The target is an Mss4-like protein from Dothideomycetes: MATASPPRASPTPASTSAAPAETPVYTYHCVCTQLLFATTTPLSSLPRRGASNPDTTPLDRAYILPLPTRPPEEDDEDRHYALLLHVQPDRDRKPRIVQREDGLEKRYPQRCARCRCAVGYHLDWSHWGSEGEGKSGARGDVAYLLEGAVVGTEEMKRGEGGDTGAGR

The starting design is a helical minibinder of 73 residues: MKKEEVLKVVKEYEKELDEDERISLRSFVELLLENPGYKNLLEKSFSKMAEFDEDIKRVFKFVKEIIEKFFKQ

A model of the two together, with the target as the first chain:
Amino acid sequence: MATASPPRASPTPASTSAAPAETPVYTYHCVCTQLLFATTTPLSSLPRRGASNPDTTPLDRAYILPLPTRPPEEDDEDRHYALLLHVQPDRDRKPRIVQREDGLEKRYPQRCARCRCAVGYHLDWSHWGSEGEGKSGARGDVAYLLEGAVVGTEEMKRGEGGDTGAGR
Amino acid sequence: MKKEEVLKVVKEYEKELDEDERISLRSFVELLLENPGYKNLLEKSFSKMAEFDEDIKRVFKFVKEIIEKFFKQ
Repeated sequence: MATASPPRASPTPASTSAAPAETPVYTYHCVCTQLLFATTTPLSSLPRRGASNPDTTPLDRAYILPLPTRPPEEDDEDRHYALLLHVQPDRDRKPRIVQREDGLEKRYPQRCARCRCAVGYHLDWSHWGSEGEGKSGARGDVAYLLEGAVVGTEEMKRGEGGDTGAGR
Repeated sequence: MKKEEVLKVVKEYEKELDEDERISLRSFVELLLENPGYKNLLEKSFSKMAEFDEDIKRVFKFVKEIIEKFFKQ
């Protein structure tokens, strides 16, 4: 359990990082209730595909979730962390081709480990041009999460409510 | 009795589905049978997801039909 303390000046609105405060962790579930992933950045704070120019991206407005390969360091610049817990690829691992405005997009669906409902995708390395040279297949250090497919723990409690519907 | 009728309908829908879709359908239906209050969460999620992803639509179409047949009336 690391403390995020490097910004002693604490002018960042994020927190009083000089304190030994716990970095909040947000958990997200499939609509079938299976826990899928945890992250230090709530979905509401993540960038979305198509936010700046809908003509250049798919209209799904997926959340863009970085998946760092290393645990967070104890400084401001690396406070984001996320871990997929119960998310799996398609069994055949084949990409799916999605039509965009002027091109094709290769996606690798990611599914709930329990109910297999698609909850997100990775993109093919080919979408990064020269940055992706020498690399192939799914770029696994970023997940794109479908809007509507994942529910925060607090929202699930409120949506489920005390009115489980079974009461009548 | 309602469970038996629902499961009959599920078996018919499964004939049109692949393995992952069948697992999804059964999971959502089992959730509804155990906790019908989840119907509102599922419908809200289906409405959002179906706007953007064609491959999600089949399972959610069948779940919506089951909700309409057995859980709204």

The target site consists mostly of loops: Val31 to Thr33, Arg114 to Ala118, and the stretch around Gly148. Strands contribute arginines, and a helix brings in Glu155 and Met156. All structures and binding effects here come from evaluating computer-modelled interfaces, and none is measured. The starting design, which has no reliable placement on the target, serves as the current lead until a variant outranks it.

S24A, in the binder's second helix, ranks worse. The substitution removes a hydroxyl, but neither version docks convincingly, so no particular contact explains the result.

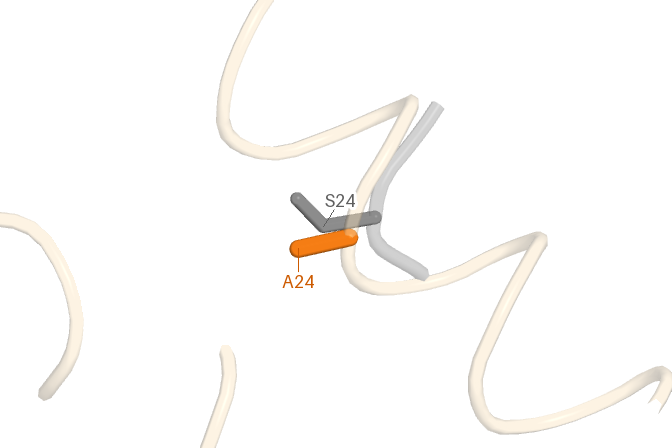
S24A is shown with the old binder overlaid on the new pose, the old side chain gray and the new orange; target residues, blue in close-ups, are too distant to appear. These views use one predicted model apiece and draw its polar contacts as dashes; some don't hold up in repeat predictions, and the text doesn't count them.

Y38H, in the third helix, is disfavored by the calculation. A smaller, more polar ring replaces the phenol, and the binder's placement stays uncertain.

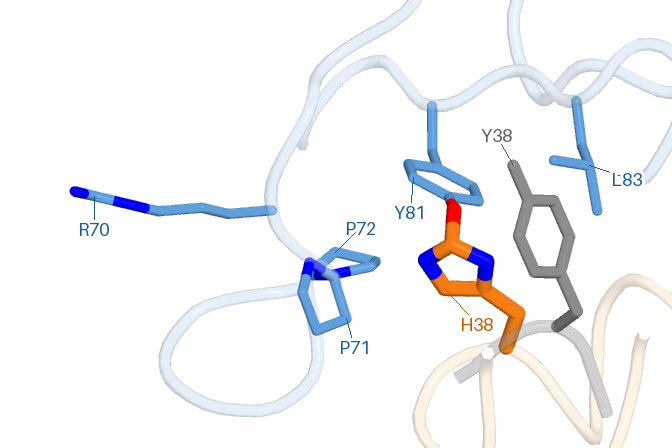
Y38H is overlaid on the new pose beside target Arg70, Pro71, Pro72, Tyr81 and Leu83.

With I23Y, predicted affinity decreases. A branched aliphatic side chain in the second helix becomes a bulky aromatic one, without producing a trustworthy pose.

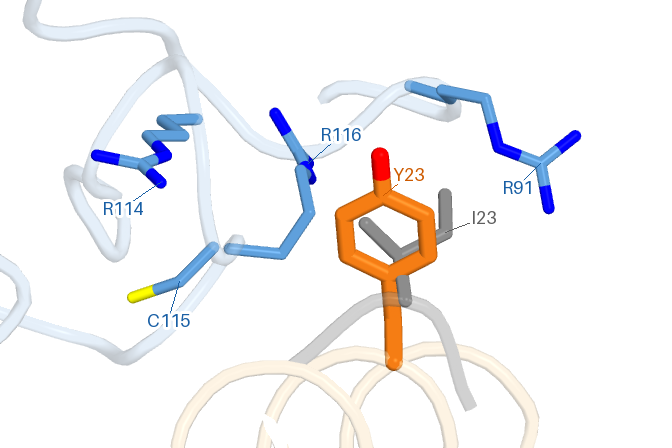
I23Y appears with target Arg91, Arg114, Cys115 and Arg116.

S24V ranks below the starting design. Valine, like alanine, lacks serine's hydroxyl, so that group may matter, although the docking is too uncertain to show how.

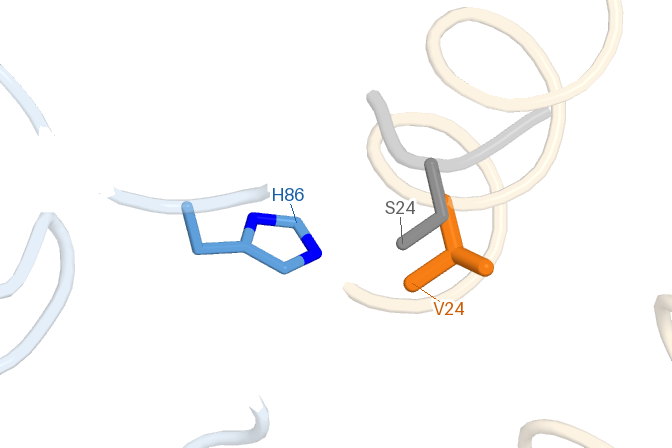
S24V is overlaid on the new pose near target His86.

D20E, also in the second helix, lowers predicted affinity. Glutamate keeps the negative charge and extends it by a methylene, but there are no dependable contacts to compare.

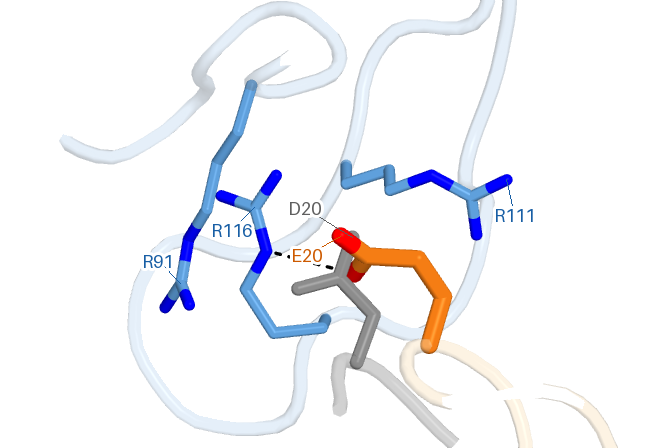
D20E is drawn with target Arg91, Arg111 and Arg116.

The calculation disfavors D20I. Exchanging the carboxylate for a branched hydrocarbon leaves the binding mode unresolved.

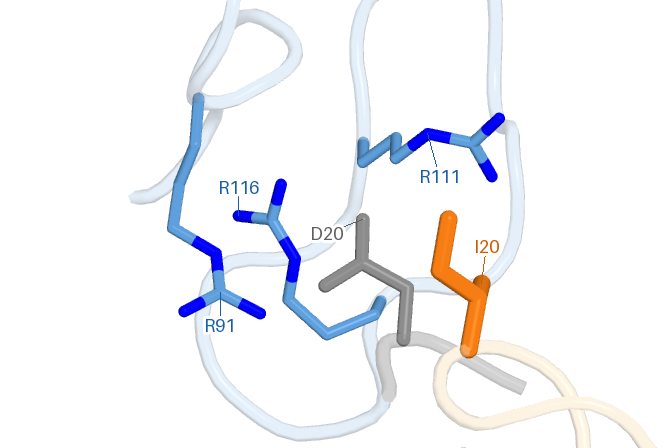
D20I appears alongside target Arg91, Arg111 and Arg116.

D20Y ranks worse as well. Tyrosine offers a broad ring and a hydroxyl in place of the charge, yet the binder still finds no definite seat.

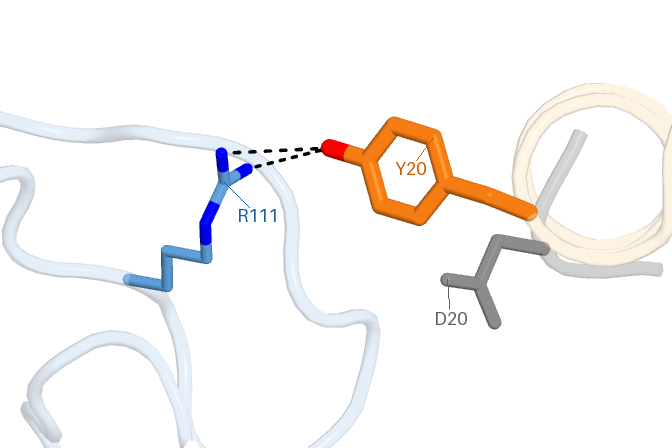
D20Y is overlaid on the new pose with target Arg111.

Predicted affinity falls with D20S, whose pose is again unreliable. Since longer acidic, aliphatic, aromatic and small polar replacements all lose, aspartate's combination of charge and short reach may be what suits this position.

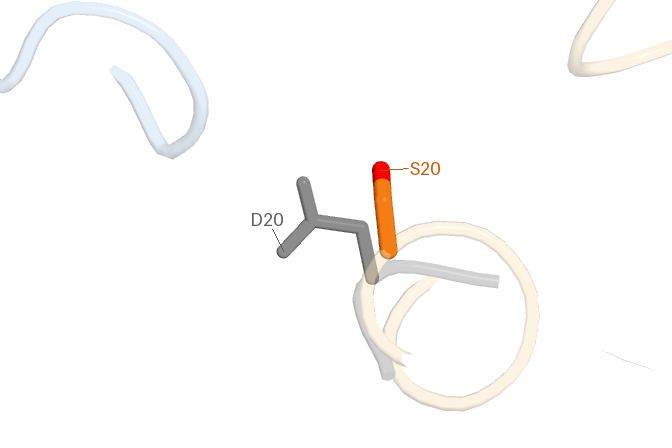
D20S is overlaid on the new pose, with no target residue near enough to draw.

I23E is disfavored, leaving the starting design as the current lead. It puts a charge at a hydrophobic position, but without a credible pose the cause remains open.

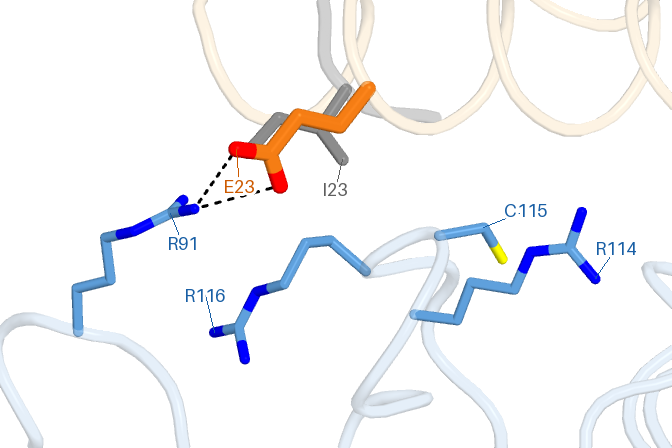
I23E is shown with target Arg91, Arg114, Cys115 and Arg116.

With Y38L, the modelled interface improves, and this variant becomes the current lead. Where the tyrosine version could not be placed reliably, binder Leu38 rests against target Gly159 and Glu160. Glycine leaves its backbone accessible, and a compact aliphatic side chain may fit that surface better than the ring of tyrosine or histidine.

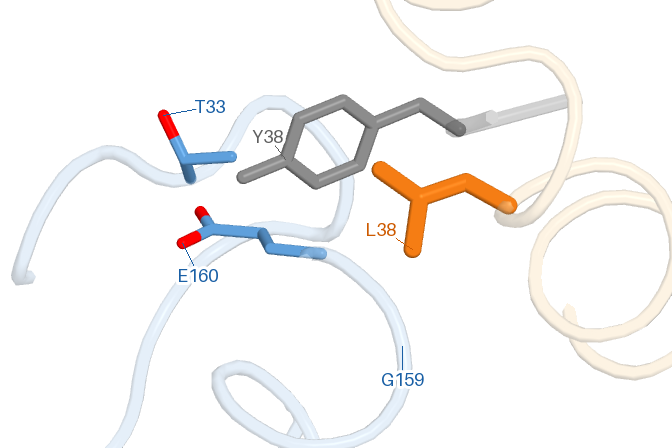
Y38L is drawn beside target Thr33, Gly159 and Glu160.

Adding N40F to this lead gives a worse ranking. Binder Asn40, in the third helix, only grazes target Asp163, and with phenylalanine the pose becomes uncertain again. A large hydrophobic ring may be unsuitable at this polar margin, though so faint a contact explains little. Asn40 stays.

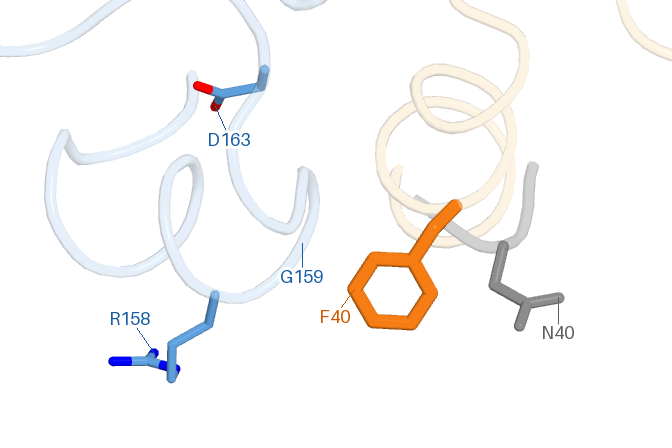
N40F appears with target Arg158, Gly159 and Asp163.

I56M increases predicted affinity greatly and joins Y38L in the current lead. Ile56, in a binder loop, scarcely reaches target Ala118, whereas methionine lies against target Arg116 and Cys117. The interface also rearranges elsewhere. Binder Leu31 meets target Thr33, binder Met49 meets target Val31, and binder Asp53 hydrogen-bonds to the backbone of target Ala118. In exchange, binder Ile23 loses its packing against target Cys115 and Arg116, and the backbone hydrogen bond between binder Ser24 and target Cys115 disappears. The flexible, unbranched methionine plausibly lets the whole binder settle differently, so the benefit may extend well beyond its own contacts.

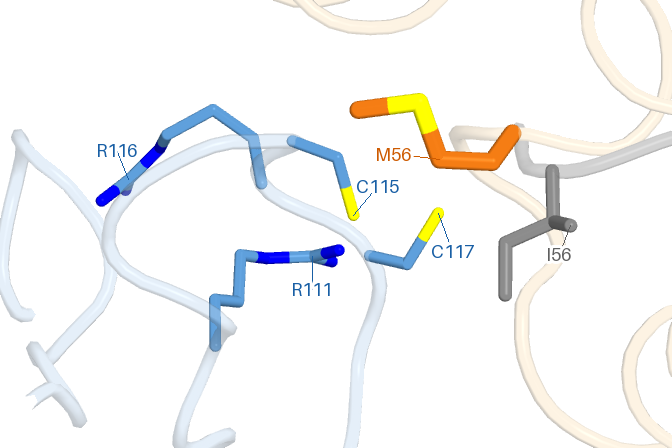
I56M is overlaid on the new pose with target Arg111, Cys115, Arg116 and Cys117.

With L41F, the modelled interface deteriorates sharply. Binder Leu41, in the third helix, only brushes target Val151, Met156 and Glu160, while phenylalanine presses against target Val31 and Val151. Closer hydrophobic contact would ordinarily look helpful, so the contacts alone do not account for the loss. Perhaps the rigid ring is too bulky for the helix to sit comfortably. Leucine is retained.

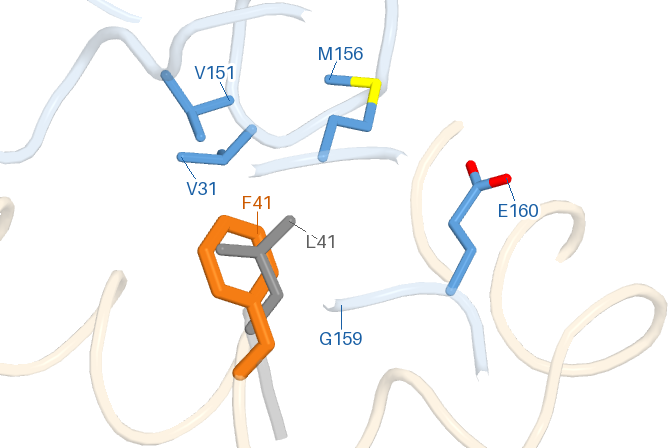
L41F is shown among target Val31, Val151, Met156, Gly159 and Glu160.

L38H ranks far worse than the current lead. Binder Leu38 packs against target Glu160, but histidine makes only glancing contact with target Val31, Thr33 and Met156. Farther away, binder Met49 leaves target Val31, binder Phe52 leaves target Leu146, and binder Asp53 loses its salt bridge to target Arg111. Binder Ile23 regains target Cys115 and Arg116, while binder Asp20 approaches the like charge of target Asp90. This partly reverses the rearrangement seen with I56M, suggesting that Leu38, which is kept, helps seat the whole binder in a way that a polar ring cannot.

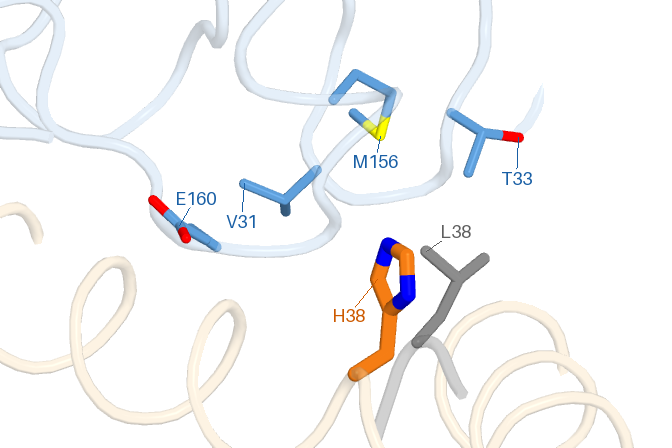
L38H is drawn with target Val31, Thr33, Met156 and Glu160.

L31V is favored by the calculation and is carried forward. In the second helix, binder Leu31 touches target Cys32 and Thr33; the shorter valine keeps only Cys32. Meanwhile, neighbouring binder Glu30 gains a salt bridge to target Arg114. Trimming the side chain may let these charges approach, repaying the lost packing.

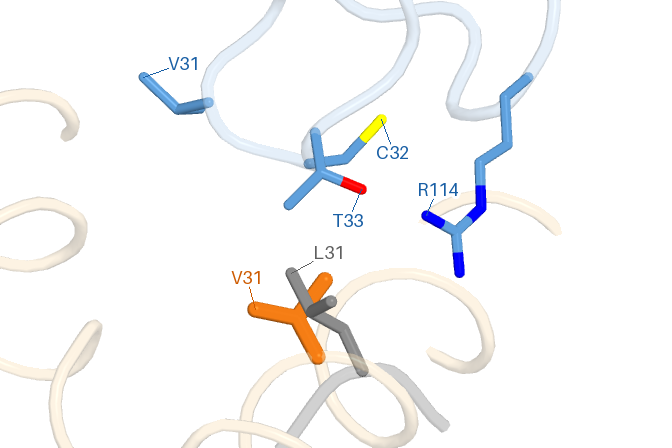
L31V appears beside target Val31, Cys32, Thr33 and Arg114.

The best design overall is L31V+Y38L+I56M, which ranks far above the start and has a confidently predicted interface: MKKEEVLKVVKEYEKELDEDERISLRSFVEVLLENPGLKNLLEKSFSKMAEFDEDMKRVFKFVKEIIEKFFKQ

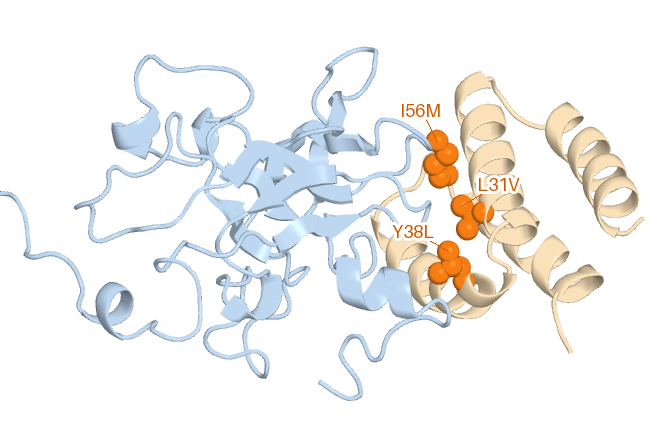
The final complex shows the target in pale blue and the binder in pale orange, with the side chains from L31V+Y38L+I56M as orange spheres.

For this target, the predictions favor a hydrophobic face with carefully sized side chains. The clearest preferences are flexible methionine at binder position 56, against target Arg116 and Cys117; leucine at 38, against target Met156 and Gly159; leucine at 41, against target Val151 and Met156; and the smaller valine at 31, against target Cys32. In the final model, binder Phe28, Leu42, Met49 and Phe60 together cover the patch around target Val31 and Cys117, and binder Phe52 covers target Leu146, although no substitution tests these positions.

Around that face, the model pairs complementary charges: binder Asp20 with target Arg91 and Arg116, binder Glu30 with target Arg114, binder Asp53 and Asp55 with target Arg111, and binder Lys48 with target Glu147. Binder Asp55 also reaches target Arg96. The binder's small polar Ser24 and Ser45 hydrogen-bond to the target backbone at Cys115 and Gly148, respectively.

The predictions favor keeping binder Asp20, Ile23 and Ser24, with the caveat that their replacements were all compared before a reliable pose emerged. They argue against tyrosine or histidine at binder position 38, and against phenylalanine at 40 or 41, even where the larger ring appears to add contact.